# Side-chain substitutions in an antibody Fv against an ArsR family regulator

A protein surface that mixes charged and greasy side chains poses a chemical problem for a binder, which must cover the nonpolar patches without burying a charge that has no partner. The site considered here, on an ArsR family transcriptional regulator from Nitrososphaerota, is such a surface: largely helical, with lysine, arginine and glutamate among aromatic and aliphatic residues. All structures and outcomes described here are model predictions, and none comes from experiment.

Target sequence: MDWPILTIVVVRDRLKQAILVAVADKEMMKIIECATVHPKSVISIIKETGISHSTAYRKIKWMLEEGLLFTEKIEITPDGKKFSLFKSTLKSIEIKYHEGKMTVQVEYNVNVLERTAERLFSLGPD

Starting Fv: VH: QVQLVQSGAEVKKPGASVKVSCKASGYTFTSRMINWVRQAPGQGLEWMGWIDPDFGESDYAQKVQGRVTMTADTSTSTAYMDLRSLRSDDTAVYYCARDGRGPFESGMDVWGQGTTVTVSS VL: DIVMTQTPLSLSVTPGQPASISCKSSQSLVDDDVTGSLYWYLQKPGQPPQLLIYEISNRFSGVPDRFSGSGSGTDFTLKISRVEAEDVGIYYCMQETSDSSTFGQGTKVEIK

A model of the two together, with the target as the first chain:
């Protein structure tokens, strides 16, 4: 086979609904696109997408809550200011509608899977 | 009931500083941005900046950049606006206002009652 | 900063008659991929401002349907189909972009 075969994960329940909402929203799609390859701060997302401040914060907070974005890392400036860098949970999205049934299949961002495992293991050492 | 309750009136001399508080209740304080807007006597509204209580980020209107600091204390659900090096043209009513009701609705939907700051020599 | 210019600055209206307020921006507020970030606020006498219209044309919850917003690019309009006594006050448009927010200078609406 000349091309690699990709395994697409079928998404159910809450995340499926959140994906369907996000793909219908131009601004959420711009945010996802902006943060797919490289993690971004909220201010960087605002500047790159041109979305207004209040709209960007509302949508980013919702996407974090629904699992469409995740915090990849927290940076600290030399003067001690903290800020979060966010990344898209999803690398690709495929939506199929067939005979009254809608299915959503995704490819997870590789860094998301590594981050999820690190988060789970880091809960122990407090 | 969603409310923003501001601190009381202040009288200041030129060169002093003022810190106005805005206590939020009836909603999750970290879920929404807080804007600050002022209104000089007989004049229109002037946006000053915003603070995001969740991420701790803020940005300011260019006219007040360098003289203002906006902060939030999540333990008390209170936003603050600290304006330094006061001048007579800073005399105004200062409002805090909540923004961002959800992913698809915007605008400053809840306003504080206003805080009168008078700067006189 | 983007300058927001309102006309007229003052408007005296007979009850039940329509009113129209214009708001013009010094540069376009609408991008190909982003809906406009233009708001209308009403400040009634002795009160803080209140939200009427968000994102050009959406009425905020509880705002009567006699209020409507429209516009694109640099030209925006608030219309009141039949002015009532409770509509008196100062109407402000406000723009919001990634860089800044600015209000128009206000339009005072009074009843004759």
């Amino acid at each position: 086979m000349d091309w690699p075969i990709l395994t697409i994960v079928v998404v159910r329940d809450r995340l499926k609904q959140a994906i369907l909402v996000a793909v219908a929203d131009k601004e959420m799609m711009k945010i996802i696109e902006c943060a797919t390859v490289h993690p971004k701060s909220v201010i960087s997302i605002i500047k790159e997408t041109g979305i207004s401040h209040s709209t960007a914060y509302r949508k980013i907070k919702w996407m974090l809550e629904e699992g469409l974005l995740f915090t990849e890392k927290i940076e600290i400036t030399p003067d001690g200011k903290k800020f979060s860098l966010f990344k898209s949970t999803l690398k690709s999205i495929e939506i199929k509608y067939h005979e009254g049934k809608m299915t959503v299949q995704v490819e997870y961002n590789v860094n998301v899977l590594e981050r999820t495992a690190e988060r789970l293991f880091s809960l122990g050492p407090d | 009931q969603v409310q923003l309750v501001q601190s009381g009136a202040e009288v200041k001399k030129p060169g002093a500083s003022v810190k106005v508080s805005c206590k939020a209740s009836g909603y999750t304080f970290t879920s929404r941005m807080i804007n600050w807007v002022r209104q000089a006597p007989g004049q229109g509204l002037e946006w000053m900046g915003w603070i995001d209580p969740d991420f701790g980020e803020s940005d300011y209107a260019q006219k007040v950049q360098g003289r203002v600091t906006m902060t939030a204390d999540t333990s008390t659900s209170t936003a603050y606006m600290d304006l330094r090096s006061l001048r007579s043209d800073d005399t105004a009513v200062y409002y805090c206002a909540r923004d961002g009701r959800g992913p698809f609705e915007s605008g400053m939907d809840v306003w504080g009652q206003g805080t009168t700051v008078t700067v006189s020599s | 900063d983007i300058v927001m210019t309102q006309t007229p600055l003052s408007l005296s209206v007979t009850p039940g008659q329509p009113a129209s307020i214009s708001c013009k921006s010094s540069q376009s507020l609408v991008d190909d991929d982003v809906t406009g970030s233009l708001y209308w606020y009403l400040q009634k006498p002795g009160q803080p401002p209140q939200l009427l219209i968000y994102e050009i044309s959406n009425r905020f919850s509880g705002v009567p349907d006699r209020f409507s917003g429209s516009g694109s690019g640099t030209d925006f309009t608030l219309k009141i189909s039949r002015v009532e006594a409770e509509d008196v006050g100062i109407y402000y448009c406000m723009q919001e972009t990634s860089d800044s927010s600015t209000f128009g200078q206000g339009t005072k609406v009074e009843i004759k």

Numbering is sequential along each chain and follows no antibody scheme. Binder residues are marked VH or VL, and unmarked residues belong to the target. Each mutant is compared with the parent, meaning the best design up to that point.

In the starting model, CDR-H2 lies against Y57 and K61, with VH F55 packing on both and VH D52 forming a salt bridge to the lysine. CDR-H3 offers backbone hydrogen bonds to R58, while VL E96 in CDR-L3 hydrogen-bonds to S54.

## VH D99H + G102Y

VH D99H + G102Y is predicted to leave binding about the same. The histidine keeps the aspartate's hydrogen bond and packing with S54. The tyrosine gives up the glycine's backbone hydrogen bond to R58 but lies against M28, R58, K59 and W62, so new packing may offset a lost polar contact. The starting design remains the parent.

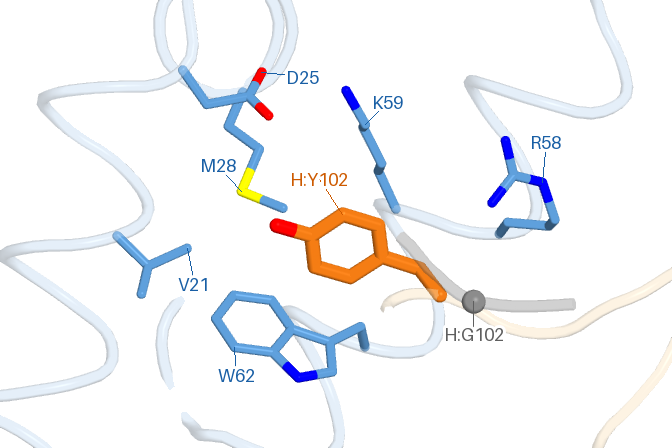
VH G102Y is shown with target V21, D25, M28, R58, K59 and W62, with the old residue in gray, the new in orange and the target's in blue. Throughout, dashed lines are the polar contacts of just the one model drawn; the text follows the consensus of the predictions, so the two can differ.

## VH F104E + VL S98F

Predicted binding changes little with VH F104E + VL S98F. The VH phenylalanine packs against V21, M28 and K59, whereas the glutamate finds no steady partner. In VL, the new ring reaches I46 and K47 as well as G50, though the serine's backbone hydrogen bond to H53 is lost. The effects may cancel, or both may be small.

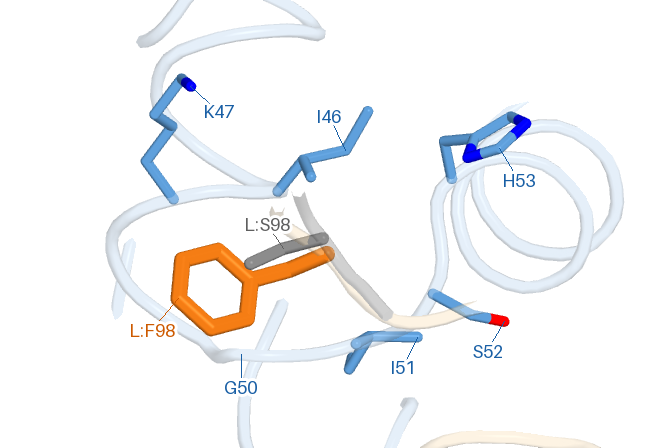
VL S98F is shown with target I46, K47, G50, I51, S52 and H53.

## VL T97I

VL T97I has no appreciable predicted effect on binding. The threonine only grazes S52 and H53, and the isoleucine only S52, which suggests a peripheral position. The pose does shift: among other changes, VH F55 leaves V42 and Y57, while VH P103 meets M28.

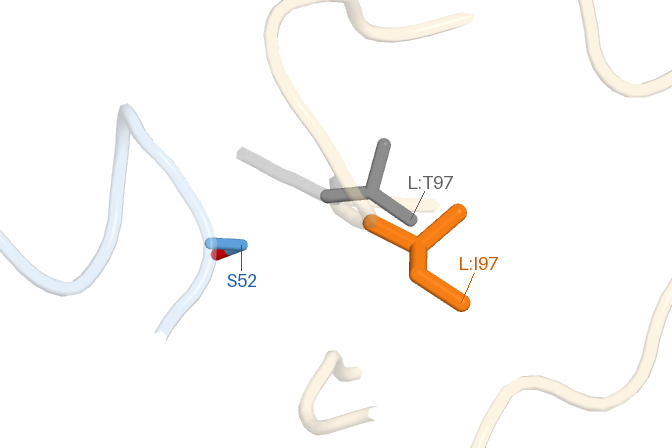
VL T97I is shown beside target S52, with the old binder laid onto the new pose.

## VH E57M + P103D

The pair VH E57M + P103D is predicted to diminish binding. In the parent, VH E57 touches I43 and hydrogen-bonds to the target's Y57, while VH P103 rests on K59 and W62. The mutant cannot be placed reliably, so its contacts are unknown. Methionine lacks the carboxylate for that bond, and aspartate replaces a rigid nonpolar ring with a charge. Either could be responsible.

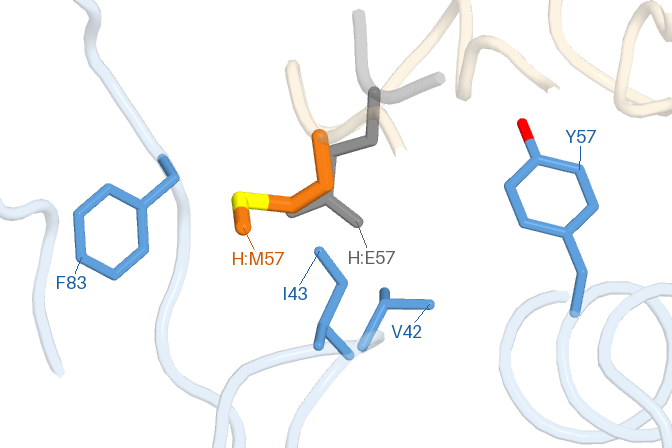
VH E57M is shown with target V42, I43, Y57 and F83.

## VL S98W

With VL S98W, binding is expected to stay level. Like phenylalanine before it, tryptophan covers I46, K47 and G50 and forfeits the backbone hydrogen bond to H53. This edge of the site appears to accommodate a large ring without rewarding it.

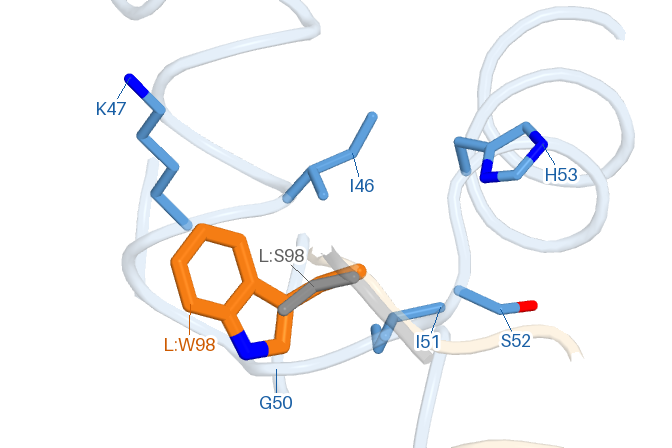
VL S98W is shown with target I46, K47, G50, I51, S52 and H53.

## VH E105W + VL T97Q

VH E105W + VL T97Q diminishes predicted binding. VH E105 hydrogen-bonds to R58 through its backbone, and VL T97 hardly meets the target. No dependable pose emerges for the mutant. A bulky indole might disturb CDR-H3, or the lost negative charge might matter near R58, but neither substitution is tested alone.

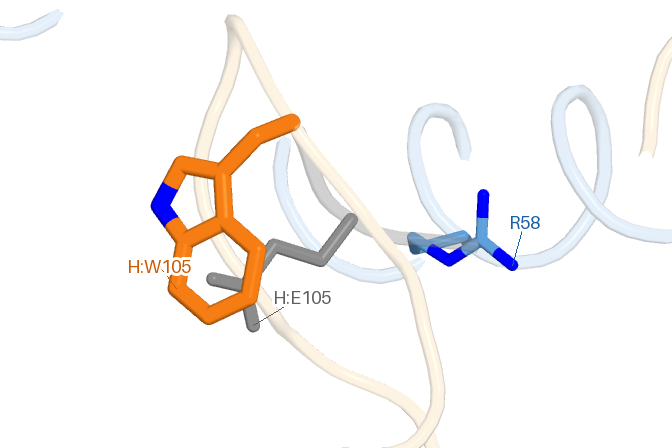
VH E105W is shown beside target R58.

## VH D99Y + G102R

Together, VH D99Y + G102R are predicted to diminish binding sharply. The parent residues hydrogen-bond to S54 and R58 respectively, and the mutant's placement is too uncertain to show what replaces those bonds. Arginine would bring bulk and positive charge close to R58, while tyrosine might crowd S54.

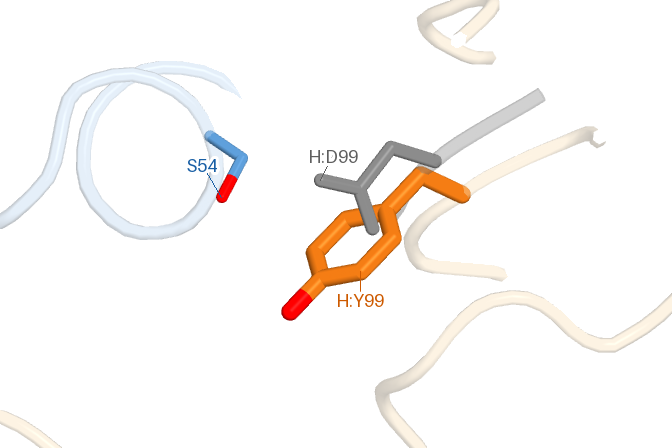
VH D99Y is shown beside target S54.

## VH G100T + S106T

Diminished binding is predicted for VH G100T + S106T. Both parent residues brush R58, and the serine also brushes S54. Such slight contacts do not explain the loss, and the mutant has no trustworthy pose. One possibility is that β-branched threonine fits poorly into the shape of this loop.

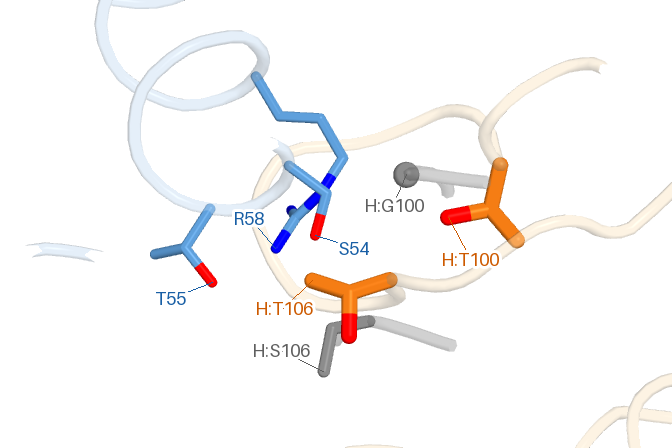
VH G100T + S106T is shown with target S54, T55 and R58.

## VH D99P

VH D99P leaves predicted binding essentially unchanged. Proline loses the aspartate's hydrogen bond to S54 and scarcely reaches that residue. Elsewhere, Y57 exchanges its hydrogen bond with VH E57 for bonds with VH T30 and VH D52. The bond from VH D99 to S54 therefore seems dispensable.

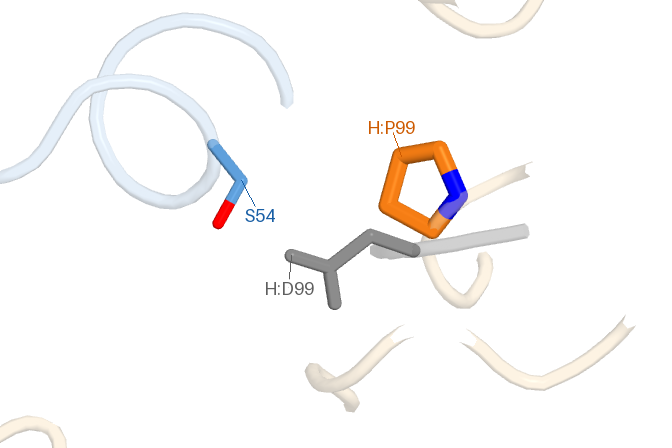
VH D99P is shown beside target S54.

## VH F104N + VL S98V

VH F104N + VL S98V is predicted to diminish binding. It removes the ring that covers V21, M28 and K59 and alters the residue that bonds to H53, and the resulting complex is too uncertain to read. Loss of the ring is an incomplete explanation, because VH F104E + VL S98F is tolerated. The particular replacements, or their combination, probably matter.

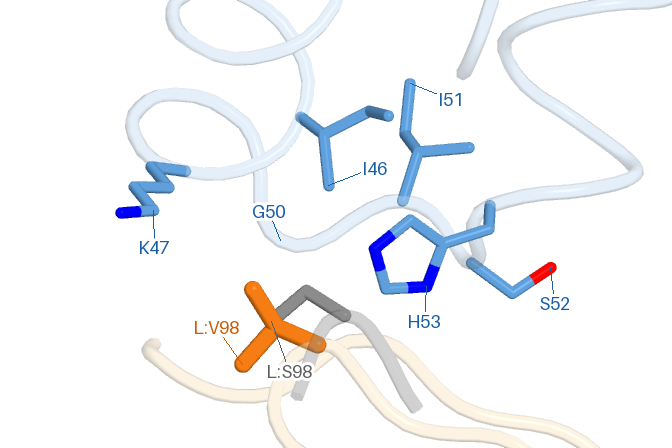
VL S98V is shown with target I46, K47, G50, I51, S52 and H53, with the mutant laid onto the parent's pose.

## VH E57R + VL E96Y

Predicted binding diminishes greatly with VH E57R + VL E96Y. In the parent, the VH glutamate hydrogen-bonds to Y57, and the VL glutamate to both the backbone and side chain of S54. The mutant yields no credible pose. Removing both carboxylates and adding a cation plausibly suits this rather basic surface poorly, though the cost cannot be divided between the substitutions.

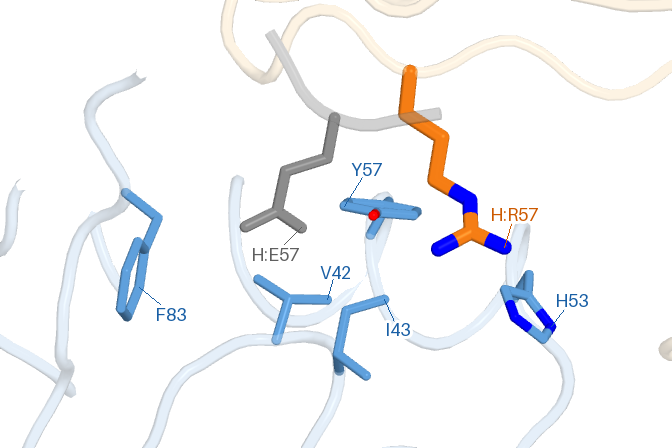
VH E57R is shown with target V42, I43, H53, Y57 and F83.

## VH M33T

VH M33T is predicted to boost binding, and this mutant becomes the parent. Methionine packs against H53, S54 and Y57, whereas threonine only skims Y57. The gains lie elsewhere: VH E57 packs on Y57, and VH P103 reaches M28 and forms a backbone hydrogen bond to R58. VH D99 stops packing on S54, and VL E55 loses its salt bridge to R58. The shorter side chain may let the neighboring loops settle more favorably against the target.

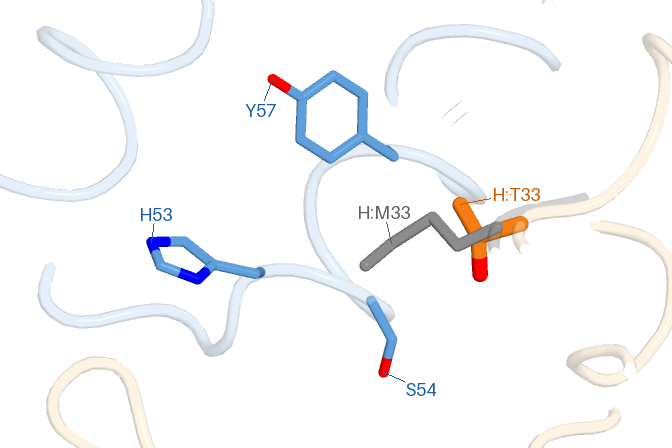
VH M33T is shown with target H53, S54 and Y57.

## VL D33T + V34L

On the new parent, VL D33T + V34L makes little difference to predicted binding. The aspartate lies loosely near K26 and K30 and the valine packs on K30 and G50, while their replacements merely graze G50. VL D32 loses a backbone hydrogen bond to K26 as VL T35 gains contact with E27, suggesting that CDR-L1 can rearrange at little cost. Neither substitution is kept.

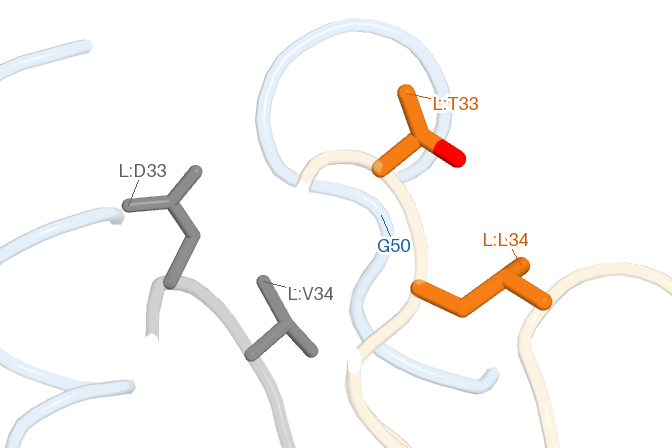
VL D33T + V34L is shown beside target G50, with the old binder laid onto the new pose.

## VH D54E + D99N

A boost in binding is predicted for VH D54E + D99N, and both substitutions join VH M33T in the parent. VH D54 hardly reaches K61, but glutamate, one methylene longer, packs against it and forms a salt bridge. VH D99, which in the outgoing parent pairs with R58, becomes a neutral asparagine in faint contact with H53 and S54. Among other shifts, VH R101 gains a salt bridge to E65 and VH F55 leaves V42. The new pairing with K61 is an attractive explanation, but neither substitution is isolated.

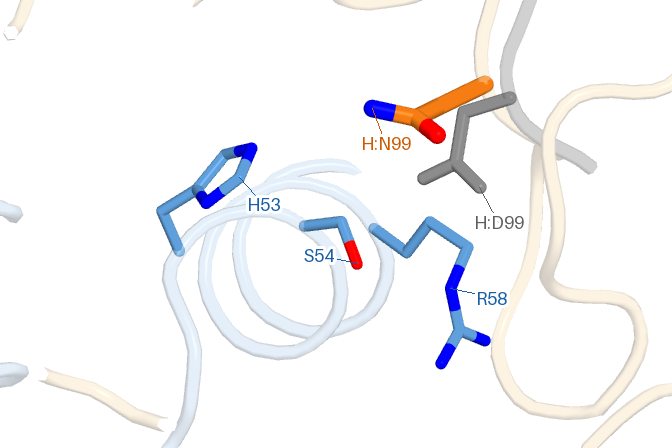
VH D99N is shown with target H53, S54 and R58.

## VH S58I + G102Q

VH S58I + G102Q is predicted to diminish binding severely. VH S58 has no lasting target contact, whereas the backbone of VH G102 hydrogen-bonds to the target's R58. This makes the glycine substitution the likelier cause, although the mutant has no reliable pose and an effect of isoleucine on CDR-H2 cannot be excluded.

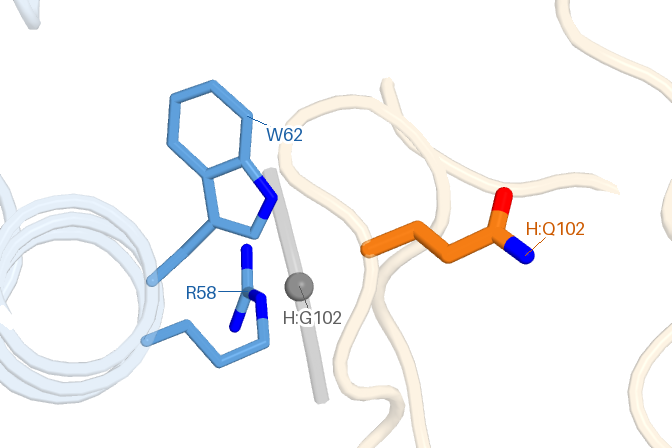
VH G102Q is shown with target R58 and W62.

## VL T35I

Binding is predicted to hold steady with VL T35I, which is not carried forward. Isoleucine keeps the threonine's contact with E27, trades I51 for K30 and adds a hydrogen bond between its backbone and that of G50. The altered contacts bring no evident advantage.

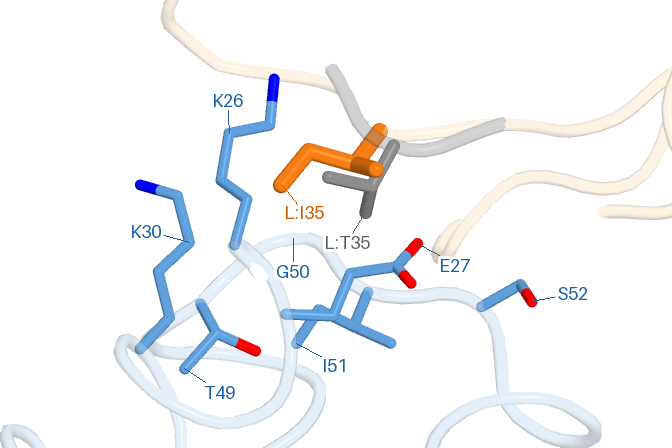
VL T35I is shown with target K26, E27, K30, T49, G50, I51 and S52.

## VH G102S

VH G102S greatly diminishes predicted binding. The mutant cannot be positioned with confidence, so the fate of the backbone bond to R58 is unknown, but here the loss belongs to a single substitution. Glycine may allow a backbone conformation or close approach that even a small side chain disrupts. Tyrosine, tolerated earlier alongside VH D99H, also loses the bond but may compensate through broad aromatic packing that serine, glutamine and arginine do not reproduce.

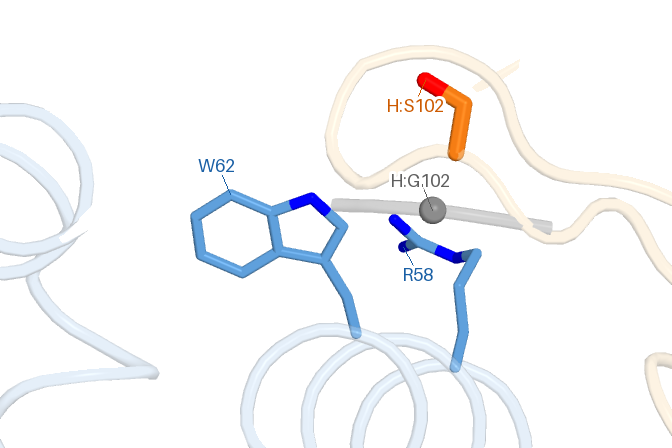
VH G102S is shown with target R58 and W62.

## VH M33T + D54E + D99N

The best design of the series carries VH M33T + D54E + D99N and an unchanged VL. Together these substitutions are predicted to boost binding greatly over the start, and the modelled interface is moderately confident.

Final Fv: VH: QVQLVQSGAEVKKPGASVKVSCKASGYTFTSRTINWVRQAPGQGLEWMGWIDPEFGESDYAQKVQGRVTMTADTSTSTAYMDLRSLRSDDTAVYYCARNGRGPFESGMDVWGQGTTVTVSS VL: DIVMTQTPLSLSVTPGQPASISCKSSQSLVDDDVTGSLYWYLQKPGQPPQLLIYEISNRFSGVPDRFSGSGSGTDFTLKISRVEAEDVGIYYCMQETSDSSTFGQGTKVEIK

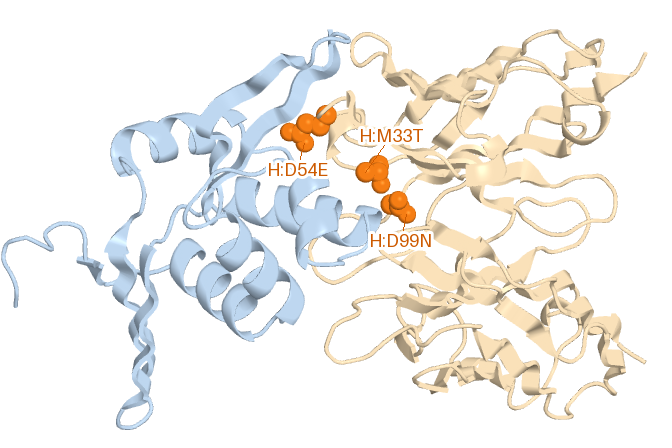
The whole final complex is shown with the target in pale blue, the binder in pale orange and the side chains of VH M33T + D54E + D99N as orange spheres.

## What the target asks of a binder

The predictions favor a binder centered on the helix bearing S54, Y57, R58 and K61. In the final model, the aromatic VH W50 and VH F55 cover Y57, and the acidic VH D52 and VH E54 pair with K61. Carboxylates also serve at VH E57, which bonds to Y57, and at VL E96, which bonds to S52 and S54. R58 is held by the backbone of VH G102 and VH P103 and, once again, by VL E55. The proline also covers M28 and W62, while VH R101 finds acidic partners in E65 and D126.

Threonine is preferred to methionine at VH position 33, and glutamate at VH 54 is favored in combination with asparagine at VH 99. Larger or greasier side chains at VL 35, 97 and 98 bring no predicted gain. The clearest thing to avoid is replacing VH G102, where only the mutant carrying tyrosine escapes a large loss. On the weaker evidence of paired substitutions, the predictions also disfavor removing the glutamates at VH 57 and VL 96, placing an acid at VH 103, and adding bulk at VH 100, 105 and 106.